Engineer: The surface to cover combines a strand-and-loop stretch, neighbouring loops and a helical patch on a bacterial polyketide cyclase. The binder is a nanobody.

Target: MNAISWPKKWIPGETDNFVSNEVIVKGLDFNKVVQHLRDASHWEKYYKNSGNVRVYNQDDTILKDKTRFRFETFGFLVEAQVEEFELKDTILRLAWRGWNEAKGDEYLEAYHAWIVEKLDNDRVRILTQESQSGVPAKALAKSVPNAMLNGHQAWLDGLVAYSR

Starting binder: QVQLVESGGGMVQPGGSLRLSCAASGFTLSLYAMSWVRRAPGKGPEWVSTIRPADGKAYYADSVKGRFTISRDNAKNTLYLQMNSLKPEDTALYYCARTLTWGPDELEVDHWGQGTQVTVSS

The predicted pose of the binder on its target:
Amino acid sequence: MNAISWPKKWIPGETDNFVSNEVIVKGLDFNKVVQHLRDASHWEKYYKNSGNVRVYNQDDTILKDKTRFRFETFGFLVEAQVEEFELKDTILRLAWRGWNEAKGDEYLEAYHAWIVEKLDNDRVRILTQESQSGVPAKALAKSVPNAMLNGHQAWLDGLVAYSR
Amino acid sequence: QVQLVESGGGMVQPGGSLRLSCAASGFTLSLYAMSWVRRAPGKGPEWVSTIRPADGKAYYADSVKGRFTISRDNAKNTLYLQMNSLKPEDTALYYCARTLTWGPDELEVDHWGQGTQVTVSS
Repeated sequence: MNAISWPKKWIPGETDNFVSNEVIVKGLDFNKVVQHLRDASHWEKYYKNSGNVRVYNQDDTILKDKTRFRFETFGFLVEAQVEEFELKDTILRLAWRGWNEAKGDEYLEAYHAWIVEKLDNDRVRILTQESQSGVPAKALAKSVPNAMLNGHQAWLDGLVAYSR
Repeated sequence: QVQLVESGGGMVQPGGSLRLSCAASGFTLSLYAMSWVRRAPGKGPEWVSTIRPADGKAYYADSVKGRFTISRDNAKNTLYLQMNSLKPEDTALYYCARTLTWGPDELEVDHWGQGTQVTVSS
């Protein structure tokens, strides 16, 4: 199974917060999952803790390398840029930097990475991991310990159901 | 340190109006989703309204749509709830909250205020 490639700044265990979620599903259509993940304007149809998606400088809302976009999640407005994009017949790698427009102790930044991978025996693997830095990231982990983990699980479950 | 202090509650007759205020300190209010949540006597918390960060899109519980308006003043770092056409069933302790979600499902609250009492009676 493939692992997420972390930029040095974002290495899990060396930032203020990290979450990891994964599912392996038999009989799921790899191409549907890729389509539904890449089209950021459709996230709120299956992941209710997302919305207000805007993609900059593109005619469509399909994420690709260096796509600049924004969305709202977990009570934050997140500005984002795709920093890793690789799509092959059996694997998608998609990762973005996220940040809020804030300063000092209100600044939050993150690296959110995905692997969608076609496995043997008609299985599809979906991995999503996020590494975060900033005072708000540290505070959220203390005040609502599983908010991020539970939210990203809802993202995976919604993506799977929507892709059946 | 995050603080949320509500005010503006009181007694009012049915059909009346009140404006609740929530003074926020220790954070920039417009960077977060902010909500009003109420707790009637003997009942659990009920989500009332949420305003999104940045663009300020507002969401309301069905029971208050058309009667209540959530708003904020970013310069004063203050959240408001304008409550019109009040009914006895609106009687509750009203909380200002910084929230991680918007809408009635799976309301997750980051920080709570102390609450302000609204009583609607003849």

Analyst: Every structure and binding effect here is computed rather than measured. Numbering runs sequentially along each chain, not by an antibody scheme.

Engineer: The first candidate puts serine in place of Ala54 in the binder's CDR2. What happens?

Analyst: The starting design has no reliable pose, so the alanine's contacts are unknown. Computed binding goes up sharply, making this the running best. Ser54 hydrogen-bonds to target Asn52 and Glu72 and rests against Leu77. Its hydroxyl probably anchors the loop at a polar spot, as a methyl group cannot.

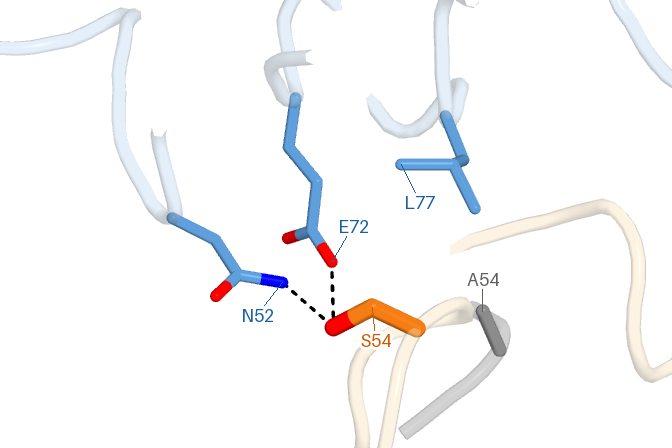
Serine (orange) in place of Ala54 (gray), with target Asn52, Glu72 and Leu77 in blue. Each close-up shows one of several predicted models, with close polar atoms joined by dashes; some don't hold up in repeat predictions, and the text doesn't count them.

Engineer: What about phenylalanine in place of Leu31 in CDR1, with serine in place of binder Glu106 in CDR3?

Analyst: Leu31 lies against target Ala102 and Glu106, while the binder's Glu106 touches target Lys48. This candidate is far inferior by the score, with no dependable pose. The ring may be too bulky, or the lysine may need its acidic partner.

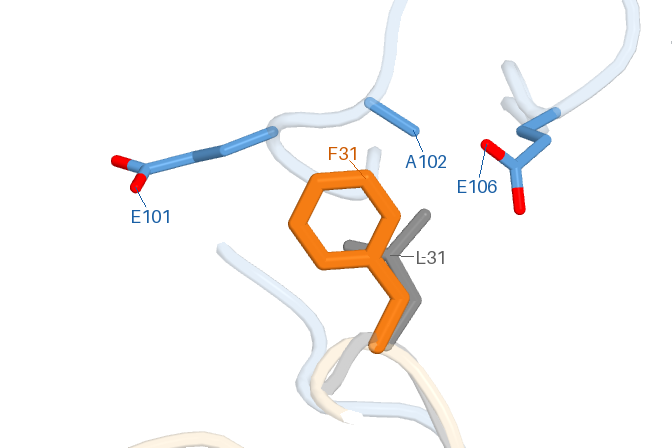
Phenylalanine in place of Leu31, near target Glu101, Ala102 and Glu106.

Engineer: And isoleucine in place of Tyr32 in CDR1, with tyrosine in place of Pro53 in CDR2?

Analyst: Both original residues touch target Phe76, and the proline also meets Glu72 and Gly75. The pair is predicted to impair binding severely. No convincing pose emerges, perhaps because two supports around one target ring change together.

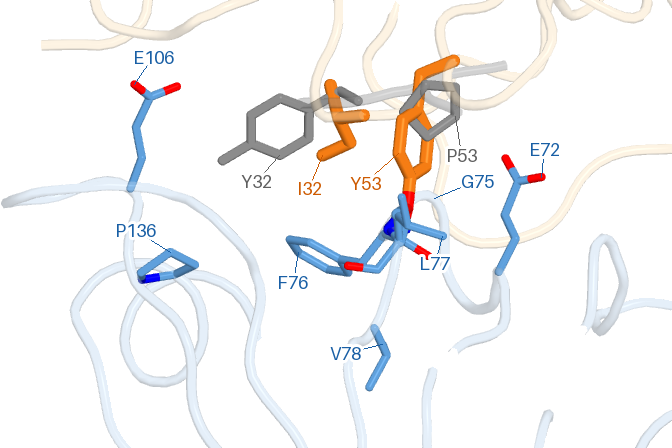
Tyrosine in place of Pro53 and isoleucine in place of Tyr32, around target Gly75 and Phe76.

Engineer: Arginine in place of Thr28 and serine in place of Tyr32, both in CDR1?

Analyst: Thr28 hydrogen-bonds to target Glu106 through backbone and side chain, and Tyr32 leans on target Phe76. Computed binding goes down steeply, and the placement becomes uncertain. Arginine could pair with glutamate, but presumably cannot make up for the lost threonine hydroxyl and aromatic ring.

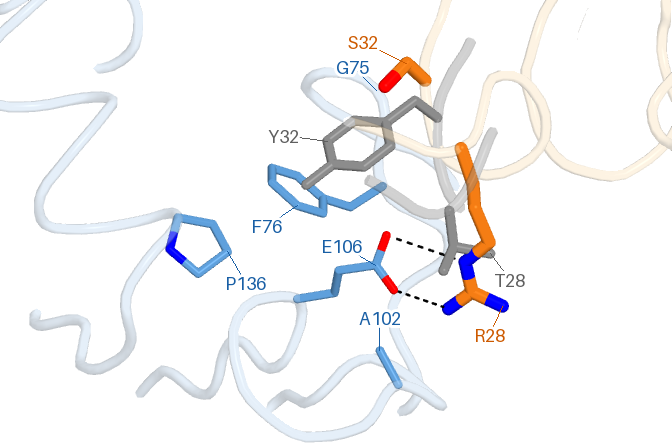
Arginine in place of Thr28 and serine in place of Tyr32, with target Phe76 and Glu106.

Engineer: In CDR3, methionine in place of Thr99 and glutamine in place of Thr101?

Analyst: Thr99 only grazes target Phe74 and Gly75, and Thr101 brushes target Asn49. The candidate comes out far behind in the prediction, without a trustworthy pose. Such light contacts do not explain the drop.

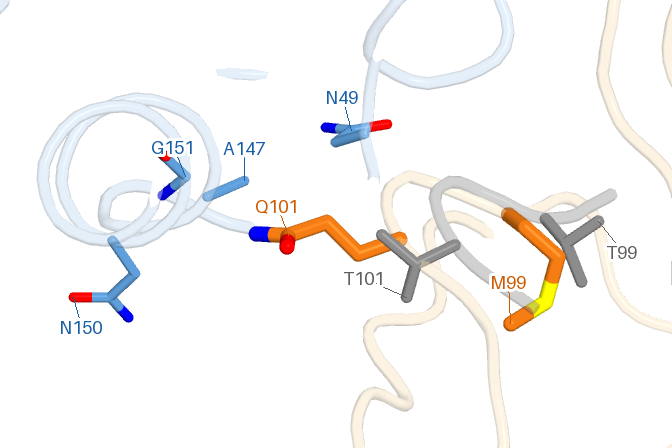
Glutamine in place of Thr101 and methionine in place of Thr99, with target Asn49 and Ala147.

Engineer: Aspartate in place of Ser54, with valine in place of Glu108 in CDR3?

Analyst: Ser54 bonds to target Asn52 and Glu72, and Glu108 touches target Val144. This version is much less likely to bind, by the model, and cannot be placed reliably. Repulsion between aspartate and target Glu72 is plausible, though the valine may contribute.

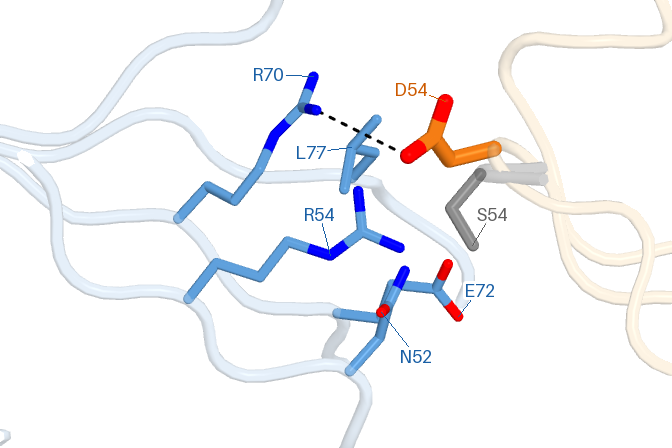
Aspartate in place of Ser54, near target Asn52, Glu72 and Leu77.

Engineer: What does glycine in place of Asp55 do alone?

Analyst: That CDR2 aspartate has no lasting target contact. The substitution is predicted to impair binding. Glycine makes no steady contact either, while binder Arg52 loses its packing against target Asn52, and binder Leu100 its backbone hydrogen bond to target Gly75. Added loop flexibility may be responsible.

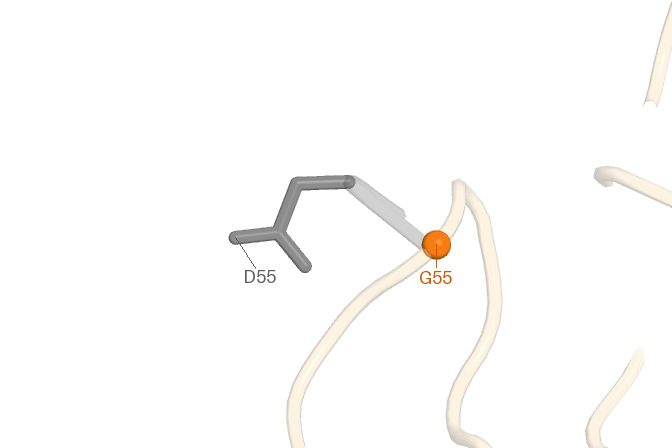
Glycine in place of Asp55, with no target residue close enough to draw.

Engineer: Lysine in place of Arg52 in CDR2, with tryptophan in place of Leu100 in CDR3?

Analyst: Arg52 forms a salt bridge with target Glu72 and a hydrogen bond with target Asn52. Leu100 bonds to the target's Gly75 backbone and touches Leu140 and Val144. Computed binding goes far down, leaving no credible pose. Lysine may miss arginine's bonding geometry, or tryptophan may crowd the site.

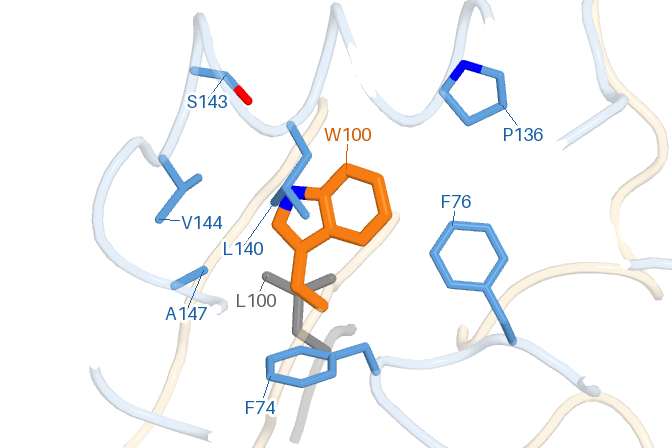
Tryptophan in place of Leu100, among target Phe74, Leu140 and Val144.

Engineer: Isoleucine in place of Glu108 and methionine in place of Asp110, both in CDR3?

Analyst: Glu108 rests on target Val144, which Asp110 scarcely reaches. This candidate is far superior by the score and becomes the running best. Ile108 meets target Ala147, Met110 covers target Ala139, Leu140 and Ser143, and binder Tyr32 gains a hydrogen bond to target Glu106. Nonpolar side chains probably suit this largely nonpolar helical patch better than acids, which are costly to bury, though neither substitution can be credited alone.

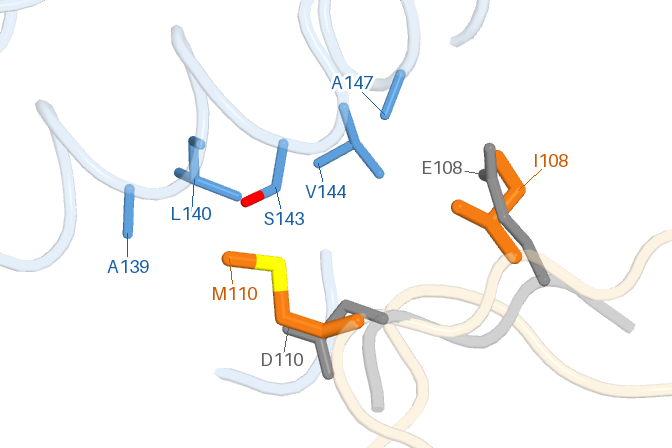
Methionine in place of Asp110 and isoleucine in place of Glu108, with target Leu140, Val144 and Ala147.

Engineer: Glycine in place of Asp55 again, with proline in place of Ala58 in CDR2?

Analyst: Asp55 now sits near the like charge of target Glu72, and Ala58 has no steady contact. The pair comes out ahead in the prediction and joins the running best. Neither new residue holds the target, but binder Pro53 gains contact with target Gly75 and Phe76. Binder Ser54 gains a bond to target Asn52, which binder Arg52 stops packing against. Since glycine alone fell behind earlier, any relief of repulsion seems to depend on the proline or the altered CDR3.

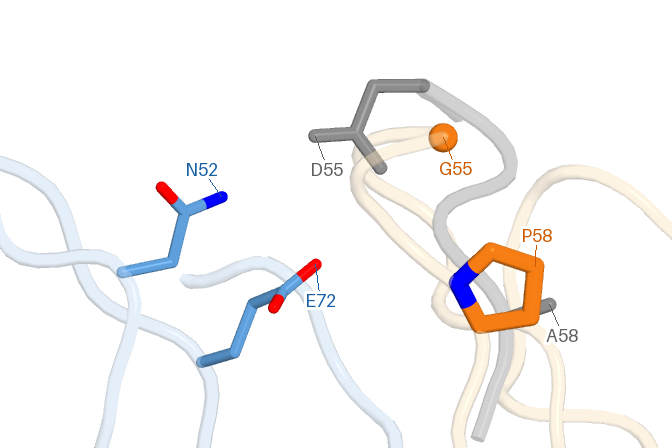
Glycine in place of Asp55 and proline in place of Ala58, with target Asn52 and Glu72.

Engineer: Isoleucine in place of Tyr32 and tyrosine in place of Leu100?

Analyst: Tyr32 engages target Phe76 and Glu106, and Leu100 nestles against target Phe74, Leu140 and Val144. The candidate is inferior by the score. Both new residues touch target Phe76, but the Tyr32 hydrogen bond disappears and binder Met110 leaves target Ala139 and Leu140. Those losses may outweigh the added packing.

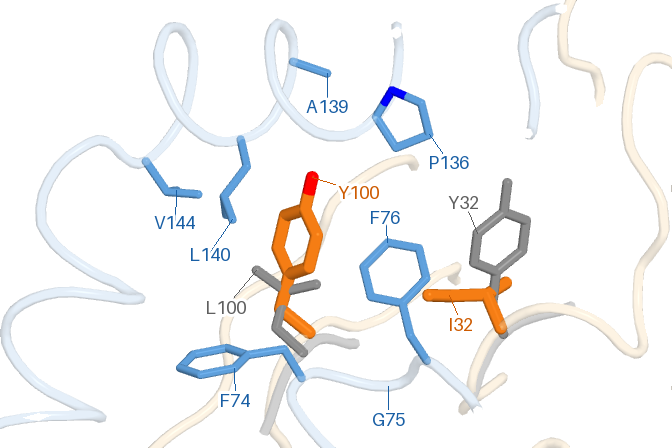
Tyrosine in place of Leu100 and isoleucine in place of Tyr32, with target Phe74, Phe76 and Leu140.

Engineer: Tyrosine in place of Pro53 and aspartate in place of Thr99?

Analyst: Pro53 fits against target Glu72, Gly75, Phe76 and Leu77, while Thr99 skims target Phe74 and Gly75. Computed binding goes down greatly. Tyr53 keeps target Leu77 and makes a backbone bond to Glu72, and Asp99 just brushes target Gly75. Losing proline's compact fit is a possible cause.

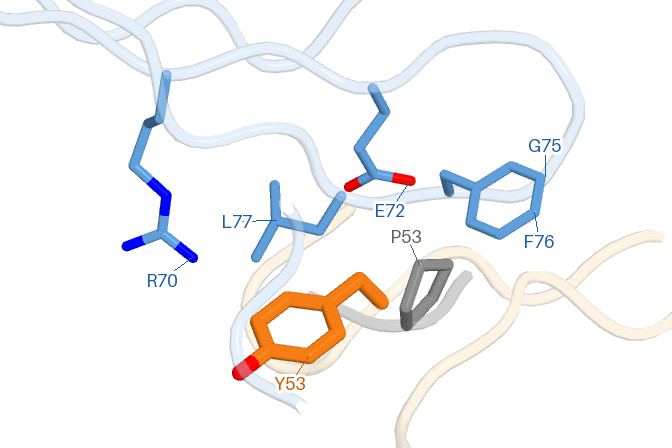
Tyrosine in place of Pro53, beside target Glu72, Phe76 and Leu77.

Engineer: Isoleucine in place of Tyr32 and leucine in place of Ile108?

Analyst: Tyr32 holds target Phe76 and Glu106, and Ile108 touches target Ala147. This candidate is less likely to bind, by the model. The pose shifts, with Leu108 spreading along the target helix and Ile32 touching target Glu106. That glutamate gains a salt bridge to binder Arg98 but loses its hydrogen bonds to binder Thr28 and Tyr32, probably a poor trade.

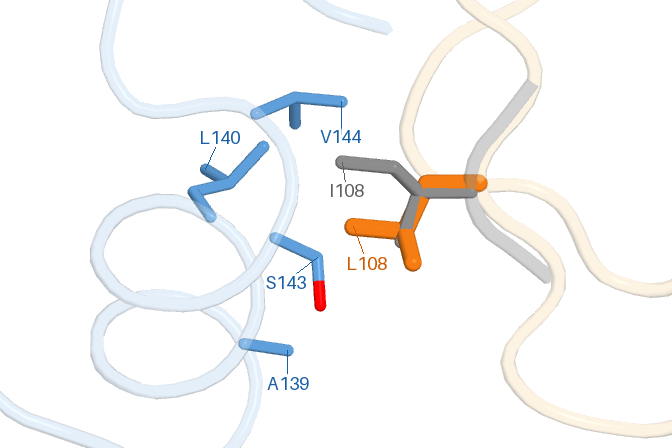
Leucine in place of Ile108, with the old binder overlaid on the new pose, near target Leu140 and Val144.

Engineer: Asparagine in place of Arg52 and threonine in place of Leu100?

Analyst: Arg52 pairs with target Glu72, and Leu100 contacts target Phe74, Leu140 and Val144. The substitutions are predicted to impair binding greatly. In a shifted pose, binder Asn52 hydrogen-bonds to target Glu72, and binder Thr100 to the target's Phe74 backbone. These apparently cannot replace the salt bridge, helix packing and lost binder Thr28 bonds.

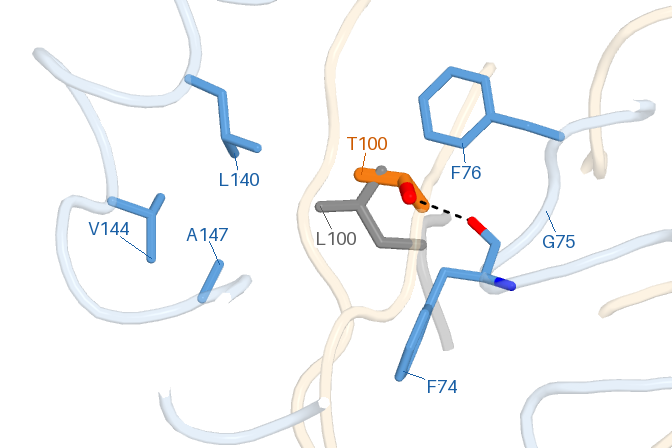
Threonine in place of Leu100, with target Phe74, Phe76 and Leu140.

Engineer: Glutamate in place of Leu31 by itself?

Analyst: Leu31 rests against target Ala102 and Glu106. The candidate comes out far behind in the prediction, with no settled pose. It likely swaps useful packing for repulsion from target Glu101 and Glu106.

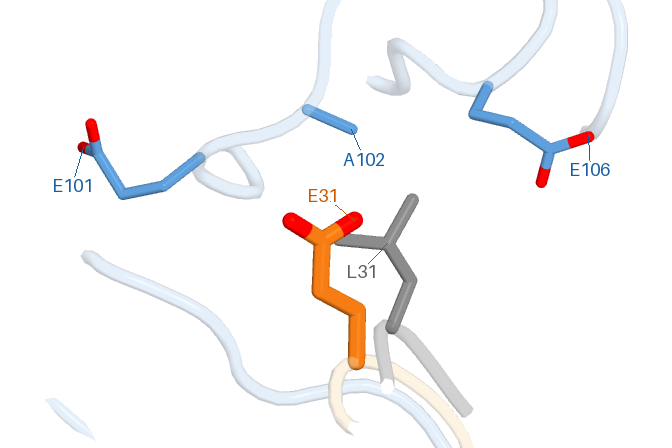
Glutamate in place of Leu31, near target Glu101, Ala102 and Glu106.

Engineer: Aspartate in place of Tyr32 and leucine in place of Met110?

Analyst: Tyr32 contacts target Phe76 and Glu106, and Met110 covers target Ala139 and Leu140. This pair is far inferior by the score. Asp32 only grazes target Gly75 and Phe76, and Leu110 makes no lasting contact, suggesting that both lack the necessary reach.

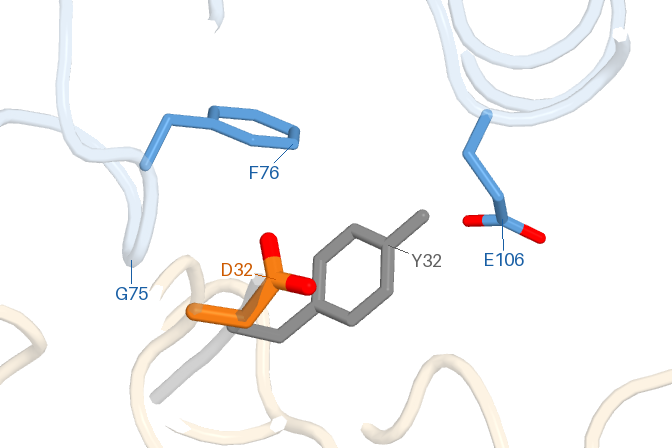
Aspartate in place of Tyr32, with target Gly75, Phe76 and Glu106.

Engineer: Isoleucine in place of Pro53, with tyrosine in place of Arg98 in CDR3?

Analyst: Pro53 meets target Glu72 and Gly75 through Leu77, while Arg98 hardly reaches target Phe76. Computed binding goes down. Ile53 keeps most of those contacts, and Tyr98 bonds to the target's Phe74 backbone and touches Gly75 and Phe76. However, binder Arg52 loses its salt bridge and binder Trp102 leaves target Gly75, which may cost more.

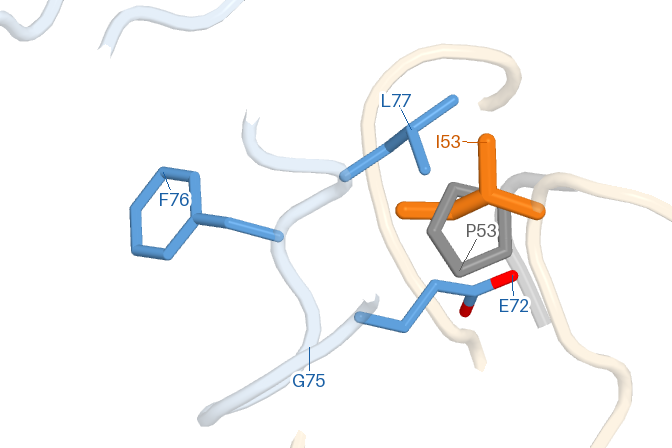
Isoleucine in place of Pro53, beside target Glu72, Phe76 and Leu77.

Engineer: Glutamine in place of Tyr32 and alanine in place of binder Glu106?

Analyst: Tyr32 engages target Phe76 and Glu106, and binder Glu106 now forms a salt bridge with target Lys48. The candidate comes out behind in the prediction. Gln32 bonds to the target's Phe74 backbone and touches Gly75 and Phe76, but Ala106 has no steady partner. Losing both interactions with charged target residues may explain it.

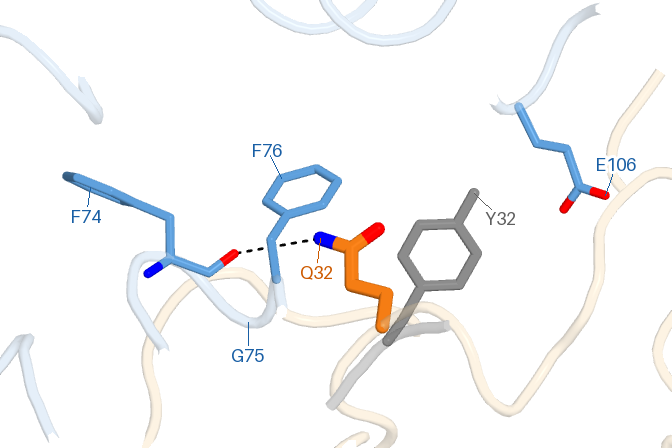
Glutamine in place of Tyr32, with target Phe74, Phe76 and Glu106.

Engineer: Which design is best overall?

Analyst: The one carrying Ser54, Gly55, Pro58, Ile108 and Met110, which has a confident modelled interface and is far superior to the start by the score: QVQLVESGGGMVQPGGSLRLSCAASGFTLSLYAMSWVRRAPGKGPEWVSTIRPSGGKPYYADSVKGRFTISRDNAKNTLYLQMNSLKPEDTALYYCARTLTWGPDELIVMHWGQGTQVTVSS

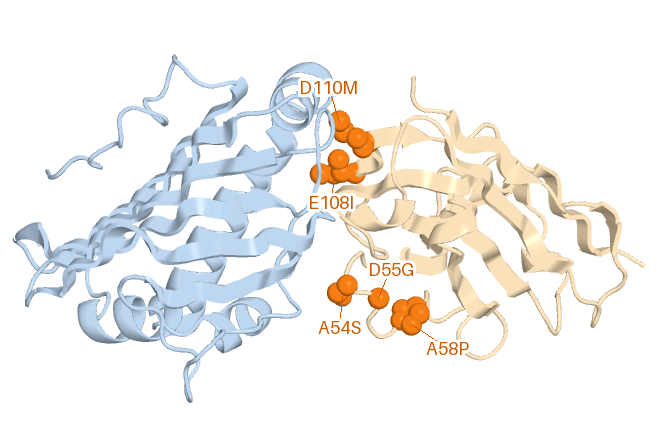
The whole complex, target pale blue and binder pale orange, with side chains that differ from the start as orange spheres.

Engineer: What does this target want from a binder?

Analyst: In CDR2, the predictions favor a small hydroxyl at 54 for target Asn52 and Glu72, arginine at 52 for the salt bridge, and compact proline at 53. In CDR1, they favor Thr28 and Leu31 against target Glu106, with Tyr32 reaching both that acid and target Phe76. In CDR3, they favor nonpolar Leu100, Ile108 and Met110 along the helix, and an acid facing target Lys48.

Most of this comes from paired substitutions, so individual roles remain inferences. The predictions argue against acids at binder positions 31, 32 and 54, large rings at 53 and 100, and new contacts bought by giving up established hydrogen bonds or salt bridges.